Target, endoribonuclease YbeY from an Armatimonadota bacterium: METEVLVRNSQPEKVDTDRLVTAVKTTLRFEGFNRPAEVSILLTDDYEIQNMNRRYRGIDKPTDVLSFPQLDASLATPPGCPVALGDVIISIPTAHRQADARGQALPDEIDLLVVHGVLHLLGYDDVTDEGAEEMNRRQEEILRQLSNEREL

Starting design, a 90-residue minibinder: IVKFMARNLAEFVKKYGFKNKEYSDIVVSYLESVAEDPSYIDAAEAELDKIMKSDDPDTRLMAKYLKKRVKVIKGYDEPDPDIKVYGLDR

Backbone model:
């Protein structure tokens, strides 16, 4: 059994699904998560993500990514089933704006958002400055690994 | 979000659900109903409770697990203040 990445696209721009899957799997491998996992990715628009951001974070604005951790680490997953880690929601229009602002290609920006989202599903918390620094270091290391593997 | 989670859980049950396919089909039907209307969450839980009375330990384990996953979905439908959702605030 291998990790399953469920990708749904509810907005009109096509996105490279294999690249998304690679970003998830590389993050899990780098973080030493050795069990098969289930991770879902929803690609959406500003309207849908703003509604989620308002409802769950109290922030009535679009954002680039939201992460919804699904299961407590103590929850027993039945044998032969992947561990449900949760959901990563990405607004493609916001990702475009963030990529343009940083001078990055959209696929590189999406890699960042996927890696960041999955790190949250694994339990990273960036509320404190210390947590944010640690998460950023891991994020940068994983992004370098993704870039290196793509260069084969 | 509830719709997305319920659809994903229905797909999980299709792939990994119960040995008794009738239980899987029933649970998938309720989860698809939850995806269209979250008011079906309690009915989905009640169906899993019935399956949990099974004599088969593997069936009970799966039903217990799916009930916990349905409870997570329920928590996002009626958000608990302790639920944490993360963003990348830049």
């Amino acid at each position: 059994m291998e990790t399953e990445v469920l990708v749904r696209n509810s907005q009109p721009e096509k996105v490279d699904t294999d690249r998304l899957v690679t970003a998830v799997k590389t993050t899990l491998r780098f973080e030493g998560f050795n069990r098969p996992a289930e991770v879902s990715i929803l690609l959406t628009d500003d309207y849908e993500i703003q509604n989620m951001n308002r409802r769950y974070r109290g922030i009535d604005k679009p954002t680039d990514v939201l992460s919804f951790p699904q299961l407590d680490a103590s929850l027993a997953t039945p044998p032969g089933c992947p561990v449900a880690l949760g959901d990563v929601i990405i607004s493609i229009p916001t990702a475009h704006r963030q990529a343009d602002a940083r001078g990055q290609a959209l696929p590189d920006e999406i890699d960042l958002l996927v890696v960041h989202g999955v790190l949250h599903l694994l339990g990273y918390d960036d509320v404190t400055d210390e947590g944010a620094e640690e998460m950023n270091r891991r994020q940068e290391e994983i992004l370098r690994q993704l870039s290196n593997e793509r260069e084969l | 979000i509830v719709k997305f989670m319920a659809r994903n859980l229905a797909e999980f049950v299709k792939k990994y659900g119960f040995k008794n396919k009738e239980y899987s089909d029933i649970v998938v039907s309720y989860l698809e109903s939850v995806a269209e209307d979250p008011s079906y969450i309690d009915a989905a839980e009640a169906e899993l409770d019935k399956i949990m009375k099974s004599d088969d330990p593997d069936t009970r384990l799966m039903a217990k697990y799916l009930k916990k996953r349905v409870k997570v979905i329920k928590g996002y439908d009626e958000p608990d203040p302790d639920i944490k959702v993360y963003g990348l605030d830049r």

The starting binder met YbeY in three places. Its first helix lay across the target strands carrying Arg8, Leu42 and Asp87. Its fourth helix ran from the target loop around Pro78 to Tyr56 and Phe68, and its C-terminal loop followed the strand at target Ser67 toward His116 and His120. All structures and outcomes here were computed from predicted interfaces, not measured.

The first variant swapped Tyr16 to Arg in helix 1, and Arg69 to Gly and Tyr76 to Trp in helix 4. Predicted affinity fell sharply. Arg16 lacked the tyrosine's contacts with target Glu4, Cys81 and Pro82, and Gly69 gave up a salt bridge to target Glu38. Trp76 still lay against target Tyr56 and Phe68 and reached Leu71, but lost the hydrogen bond to Pro69's backbone. The swaps' separate costs were unknown.

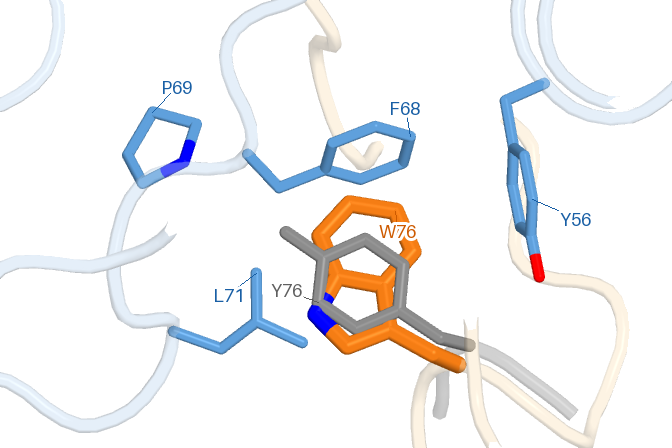
Tyr76 to Trp near target Tyr56, Phe68, Pro69 and Leu71, with the old side chain gray, the new one orange and target residues blue. Only one of the repeated predictions is pictured each time, with dashes for its possible hydrogen bonds; the text goes by what most predictions agree on, which may be fewer bonds.

Lys68 to Arg, in helix 4, rendered the binder far less sticky in the model. The lysine had rested against target Leu75, whereas the arginine variant could not be placed reliably on the target. That contact did not explain so large an effect from a swap that kept the charge.

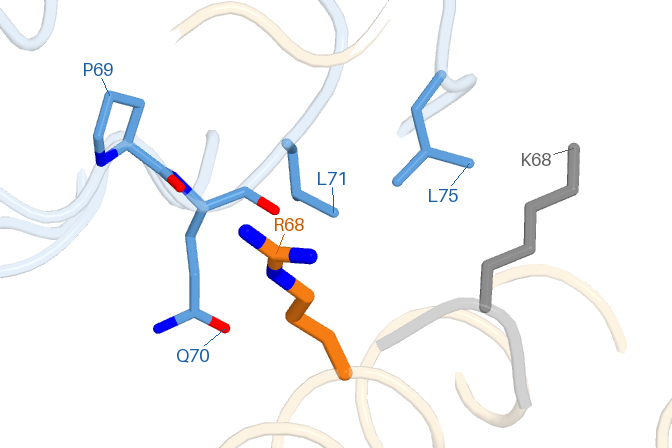
Lys68 to Arg, laid onto the earlier design's pose, near target Pro69, Gln70, Leu71 and Leu75.

The Leu88 to Tyr variant, altered in the C-terminal loop, showed better predicted binding and became the running best. Leucine had touched target Asp64 and His116. Tyrosine nestled against target Val65, Leu112, Leu113 and His116 and hydrogen-bonded to Gln139. A long ring tipped with a hydroxyl appeared to suit this largely nonpolar pocket with a polar partner within reach.

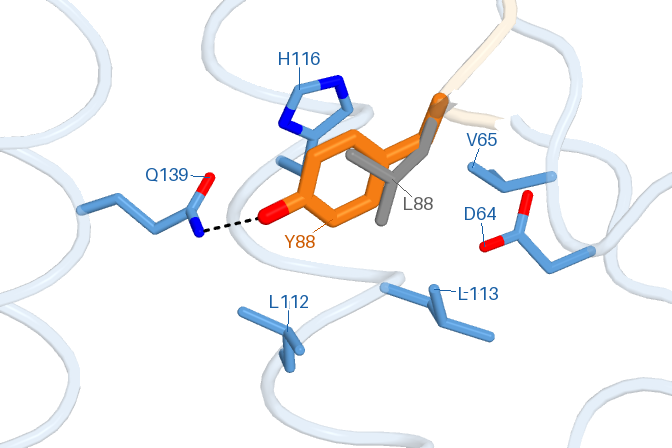
Leu88 to Tyr among target Asp64, Val65, Leu112, Leu113, His116 and Gln139.

The model said that Leu61 to Tyr, in helix 4, left the interface about as strong as before, and the swap was not kept. Leucine had only grazed target Pro78 and Pro79, while tyrosine lay against Leu75 and Pro78 and hydrogen-bonded to the backbone of Ala76. Binder Ile1 meanwhile lost target Tyr56 and Phe68, which may have offset the gain.

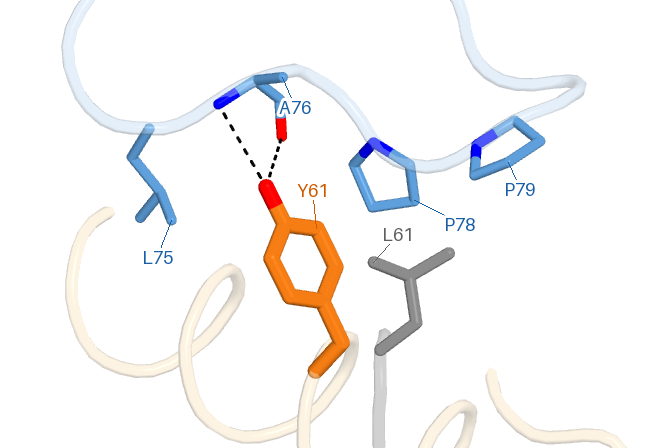
Leu61 to Tyr beside target Leu75, Ala76, Pro78 and Pro79.

What Tyr88 to Ser did was greatly reduce predicted binding. Serine stayed against target His116 and made backbone hydrogen bonds with Thr63 and Val65, but no longer reached Leu112, Leu113 or Gln139. A hydroxyl on so short a side chain was apparently no substitute for filling the pocket.

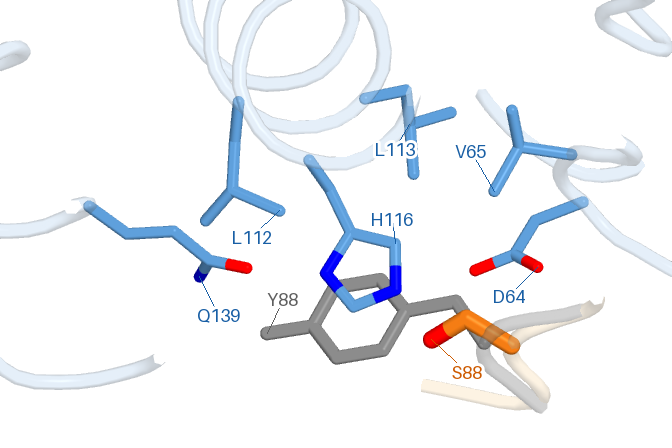
Tyr88 to Ser among target Val65, Leu112, Leu113, His116 and Gln139.

With Met5 to Val in helix 1, Asp77 to Tyr in helix 4 and Tyr88 to Ile, the modelled binder held the target much less firmly. No dependable pose emerged, so the new contacts were unknown. Met5 had touched target Phe68 and Asp87, Asp77 had bonded to target Arg55 through its backbone, and Tyr88 had occupied the pocket. Losing that ring was a plausible cause, but was not isolated.

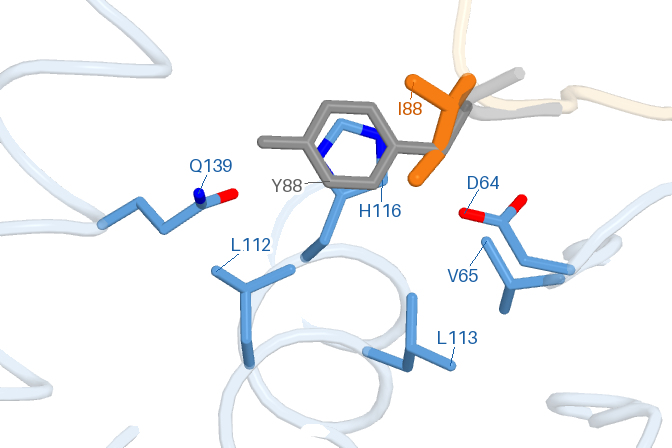
Tyr88 to Ile near target Val65, Leu112, Leu113, His116 and Gln139.

Following Pro79 to Val, in the loop after helix 4, computed affinity increased, and this variant became the running best. Proline had touched only target Tyr56, whereas valine covered both Arg55 and Tyr56. Binder Ile83 also came onto that tyrosine, and binder Asn8 gained a hydrogen bond to target Asp87. Removing the proline ring may have let the loop settle more closely on the target helix.

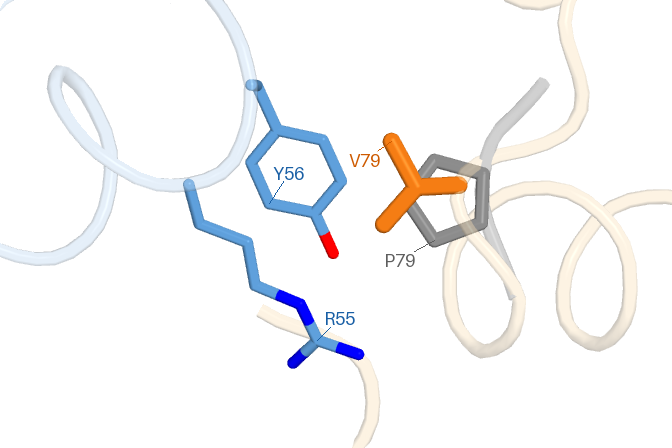
Pro79 to Val against target Arg55 and Tyr56.

Phe4 to Met and Met5 to Leu in helix 1, with Tyr65 to Leu in helix 4, made the binder much less sticky in the prediction. Phe4 had spread over target Arg8, Ser40, Ile41, Leu42, Asp87 and Ile89, but methionine kept only Arg8. Leu5 lost target Phe68 and merely brushed Ser40 and Asp87. Leu65 retained target Thr77 without Leu75 or Pro78. Thinner packing along both helices probably accounted for the drop.

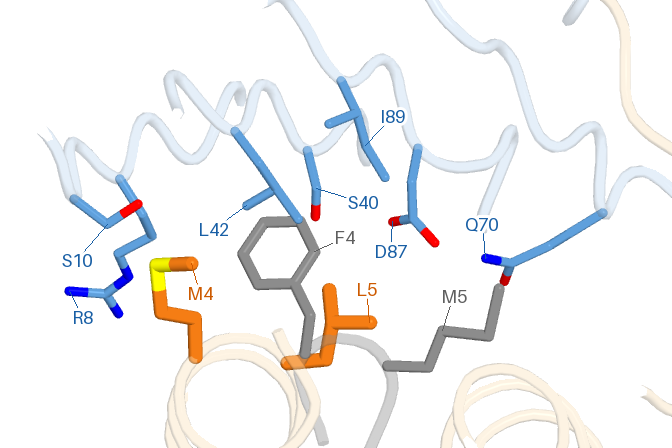
Phe4 to Met and Met5 to Leu near target Arg8, Ser40, Leu42, Asp87 and Ile89.

The Asp77 to Glu variant showed essentially unchanged predicted binding and was set aside. Either acid made a salt bridge and a backbone hydrogen bond with target Arg55. The arginine's flexible side chain could presumably accommodate both lengths.

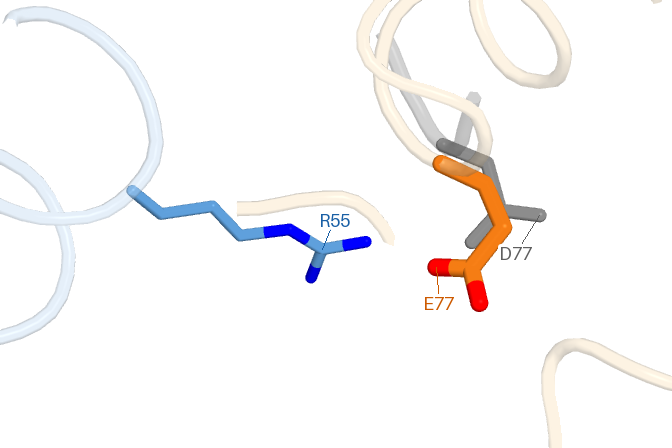
Asp77 to Glu beside target Arg55.

According to the model, combining Phe4 to Leu, Val72 to Lys and Asp77 to Glu strengthened the interface, and all were carried into the running best. Leu4 covered less than phenylalanine had, but kept target Arg8, Leu42 and Asp87. In helix 4, Val72 had touched target Gln70, whereas Lys72 formed a salt bridge with the target's Asp72. Glu77 preserved the bonds to target Arg55. Since that swap alone had been neutral, the new charge pair was an attractive explanation, though it could not be separated from Leu4.

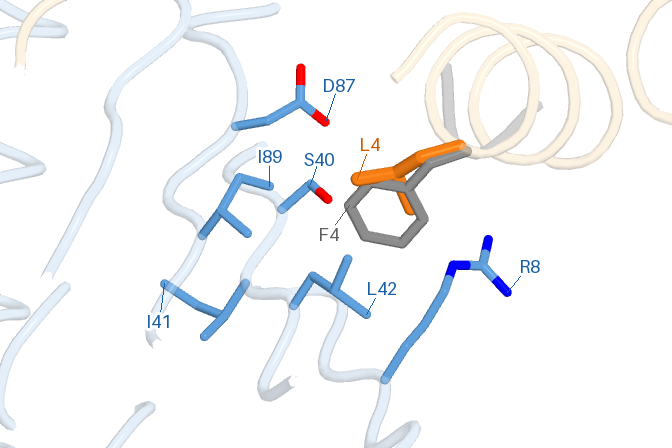
Phe4 to Leu over target Arg8, Ser40, Ile41, Leu42, Asp87 and Ile89.

Returning Tyr88 to Leu cut predicted binding steeply, and the complex had no trustworthy pose. The swap removed the ring that had reached target Leu112, Leu113 and Gln139, and the result agreed with the earlier preference for tyrosine. Why the pose became uncertain was unclear, since the starting design had docked with leucine here.

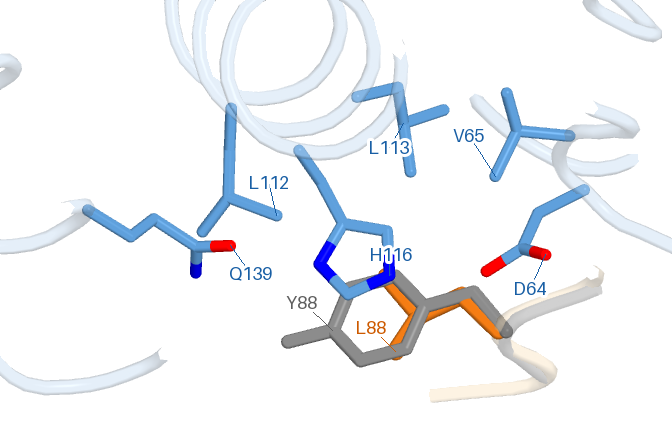
Tyr88 to Leu near target Val65, Leu112, Leu113, His116 and Gln139.

With Val85 to Tyr, in the C-terminal loop, the binder was predicted to hold the target about as firmly, so valine stayed. Both side chains lay against target Tyr56, Arg57 and Phe68, and tyrosine added a hydrogen bond to the backbone of Tyr56. Binder Tyr88 slipped off target Leu112, perhaps cancelling any benefit.

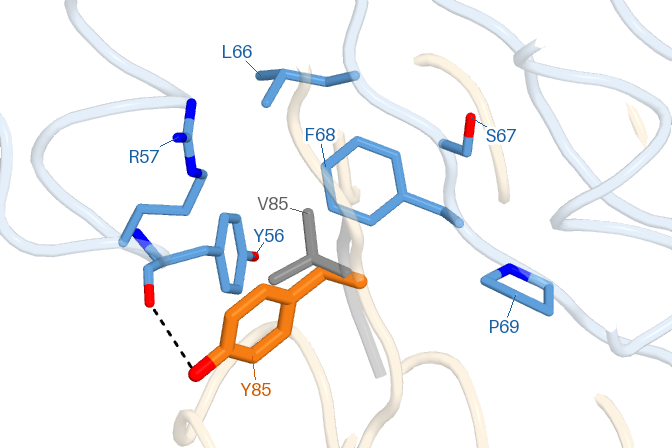
Val85 to Tyr beside target Tyr56, Arg57 and Phe68.

After Phe12 to Pro in helix 1, together with Tyr76 to Phe and Glu77 to Asp, expected affinity dropped far below that of the running best. Pro12 touched target Glu38 in place of Cys81 and Pro82. Phe76 kept the tyrosine's contacts with target Tyr56 and Phe68, while Asp77 lost the salt bridge to target Arg55. Proline was the likeliest suspect, because it disrupts helices and aspartate had served before, but it was not tested alone.

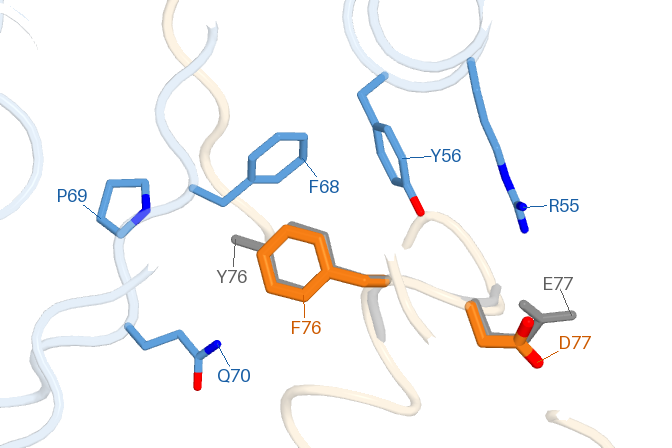
Tyr76 to Phe and Glu77 to Asp near target Arg55, Tyr56 and Phe68.

Tyr86 to Glu, in the C-terminal loop, left the modelled binder scarcely more or less sticky and was not adopted. Glutamate kept the backbone pairing with target Ser67 and the contact with His120, but lost Pro69 and put a negative charge near Asp125 and Asp126. That tolerance suggested that the backbone mattered more here than the side chain.

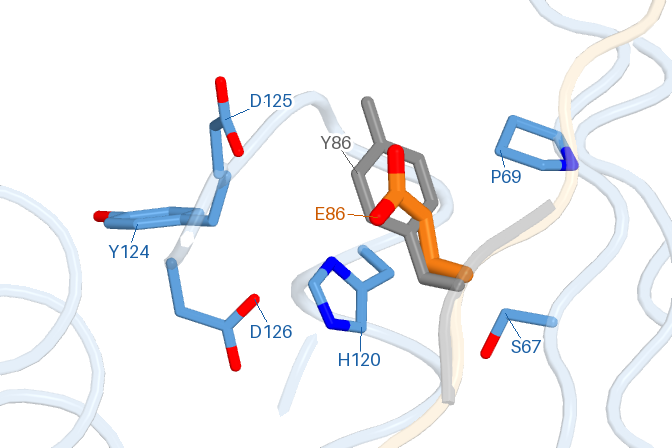
Tyr86 to Glu near target Ser67, Pro69, His120, Asp125 and Asp126.

A variant with Tyr65 to Arg, Tyr86 to Trp and, at the C-terminus, Arg90 to Gln showed poorer predicted binding. Arg65 kept target Pro78 and gained Cys81 but left Leu75 and Thr77. Trp86 retained the tyrosine's contacts and added target Val127. Gln90 hydrogen-bonded to target Asp64 and Arg102 and avoided the like charge of the latter, but lost the salt bridge to Glu109 and the packing on Leu112. Binder Lys72 also lost its salt bridge. The losses at positions 65 and 90 seemed likelier causes than the tryptophan.

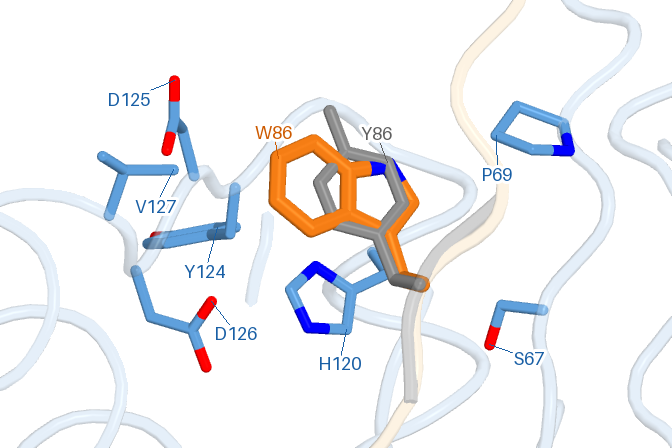
Tyr86 to Trp near target Ser67, Pro69, His120, Asp125 and Val127.

The model indicated that Ile1 to Leu at the N-terminus, with Phe12 to Lys and Tyr16 to Met, weakened the interface. Leu1 kept target Tyr56 and Phe68 but not Asp87 or Ile89. Lys12 traded target Pro82 for a salt bridge to Glu38. Met16 stayed on target Cys81 and Pro82 but lost Met1 and the hydrogen bond to Glu4, and binder Lys15 also parted from Glu4. The new charge pair apparently did not repay these combined losses.

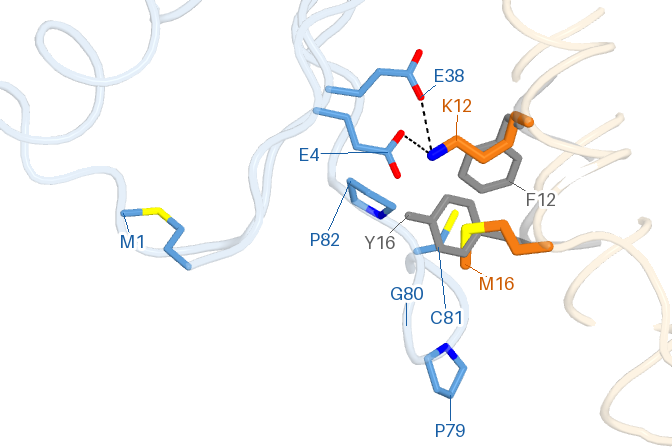
Tyr16 to Met and Phe12 to Lys near target Met1, Glu4, Glu38, Cys81 and Pro82.

The best design overall carried Phe4 to Leu, Val72 to Lys, Asp77 to Glu, Pro79 to Val and Leu88 to Tyr. It had a confidently modelled interface and was predicted to bind far better than the start.

Final design: IVKLMARNLAEFVKKYGFKNKEYSDIVVSYLESVAEDPSYIDAAEAELDKIMKSDDPDTRLMAKYLKKRVKKIKGYEEVDPDIKVYGYDR

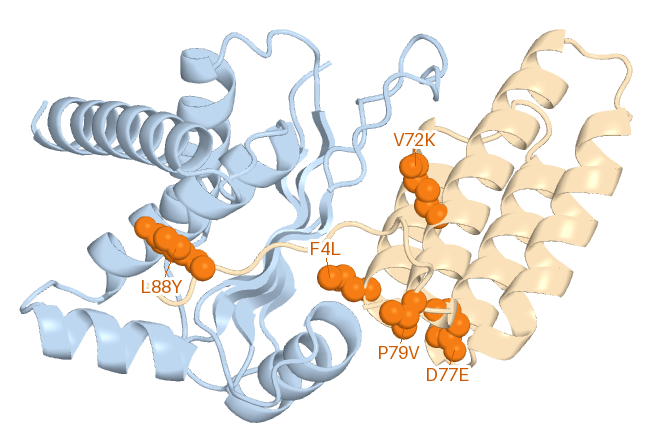
The whole final complex, with the target pale blue, the binder pale orange and side chains that differ from the start as orange spheres.

The predictions most clearly favored tyrosine at binder position 88, filling the pocket of target Val65, Leu112, Leu113 and His116 and bonding to Gln139. They also favored valine over proline at 79, which joined binder Tyr76, Ile83 and Val85 around target Tyr56. Either acid at 77 could pair with target Arg55, and position 86 tolerated a very different side chain while its backbone stayed paired with target Ser67.

With support only from combined swaps, the predictions favored Leu4 on the target's strands, Lys72 facing target Asp72, Arg90 facing target Glu109, and aromatic rings at 12, 16 and 65 against the target's proline-rich loop. They argued against smaller side chains at 88, arginine at 68 and, less directly, proline within helix 1. Extra bulk and hydrogen bonds at 61 or 85 brought no predicted gain.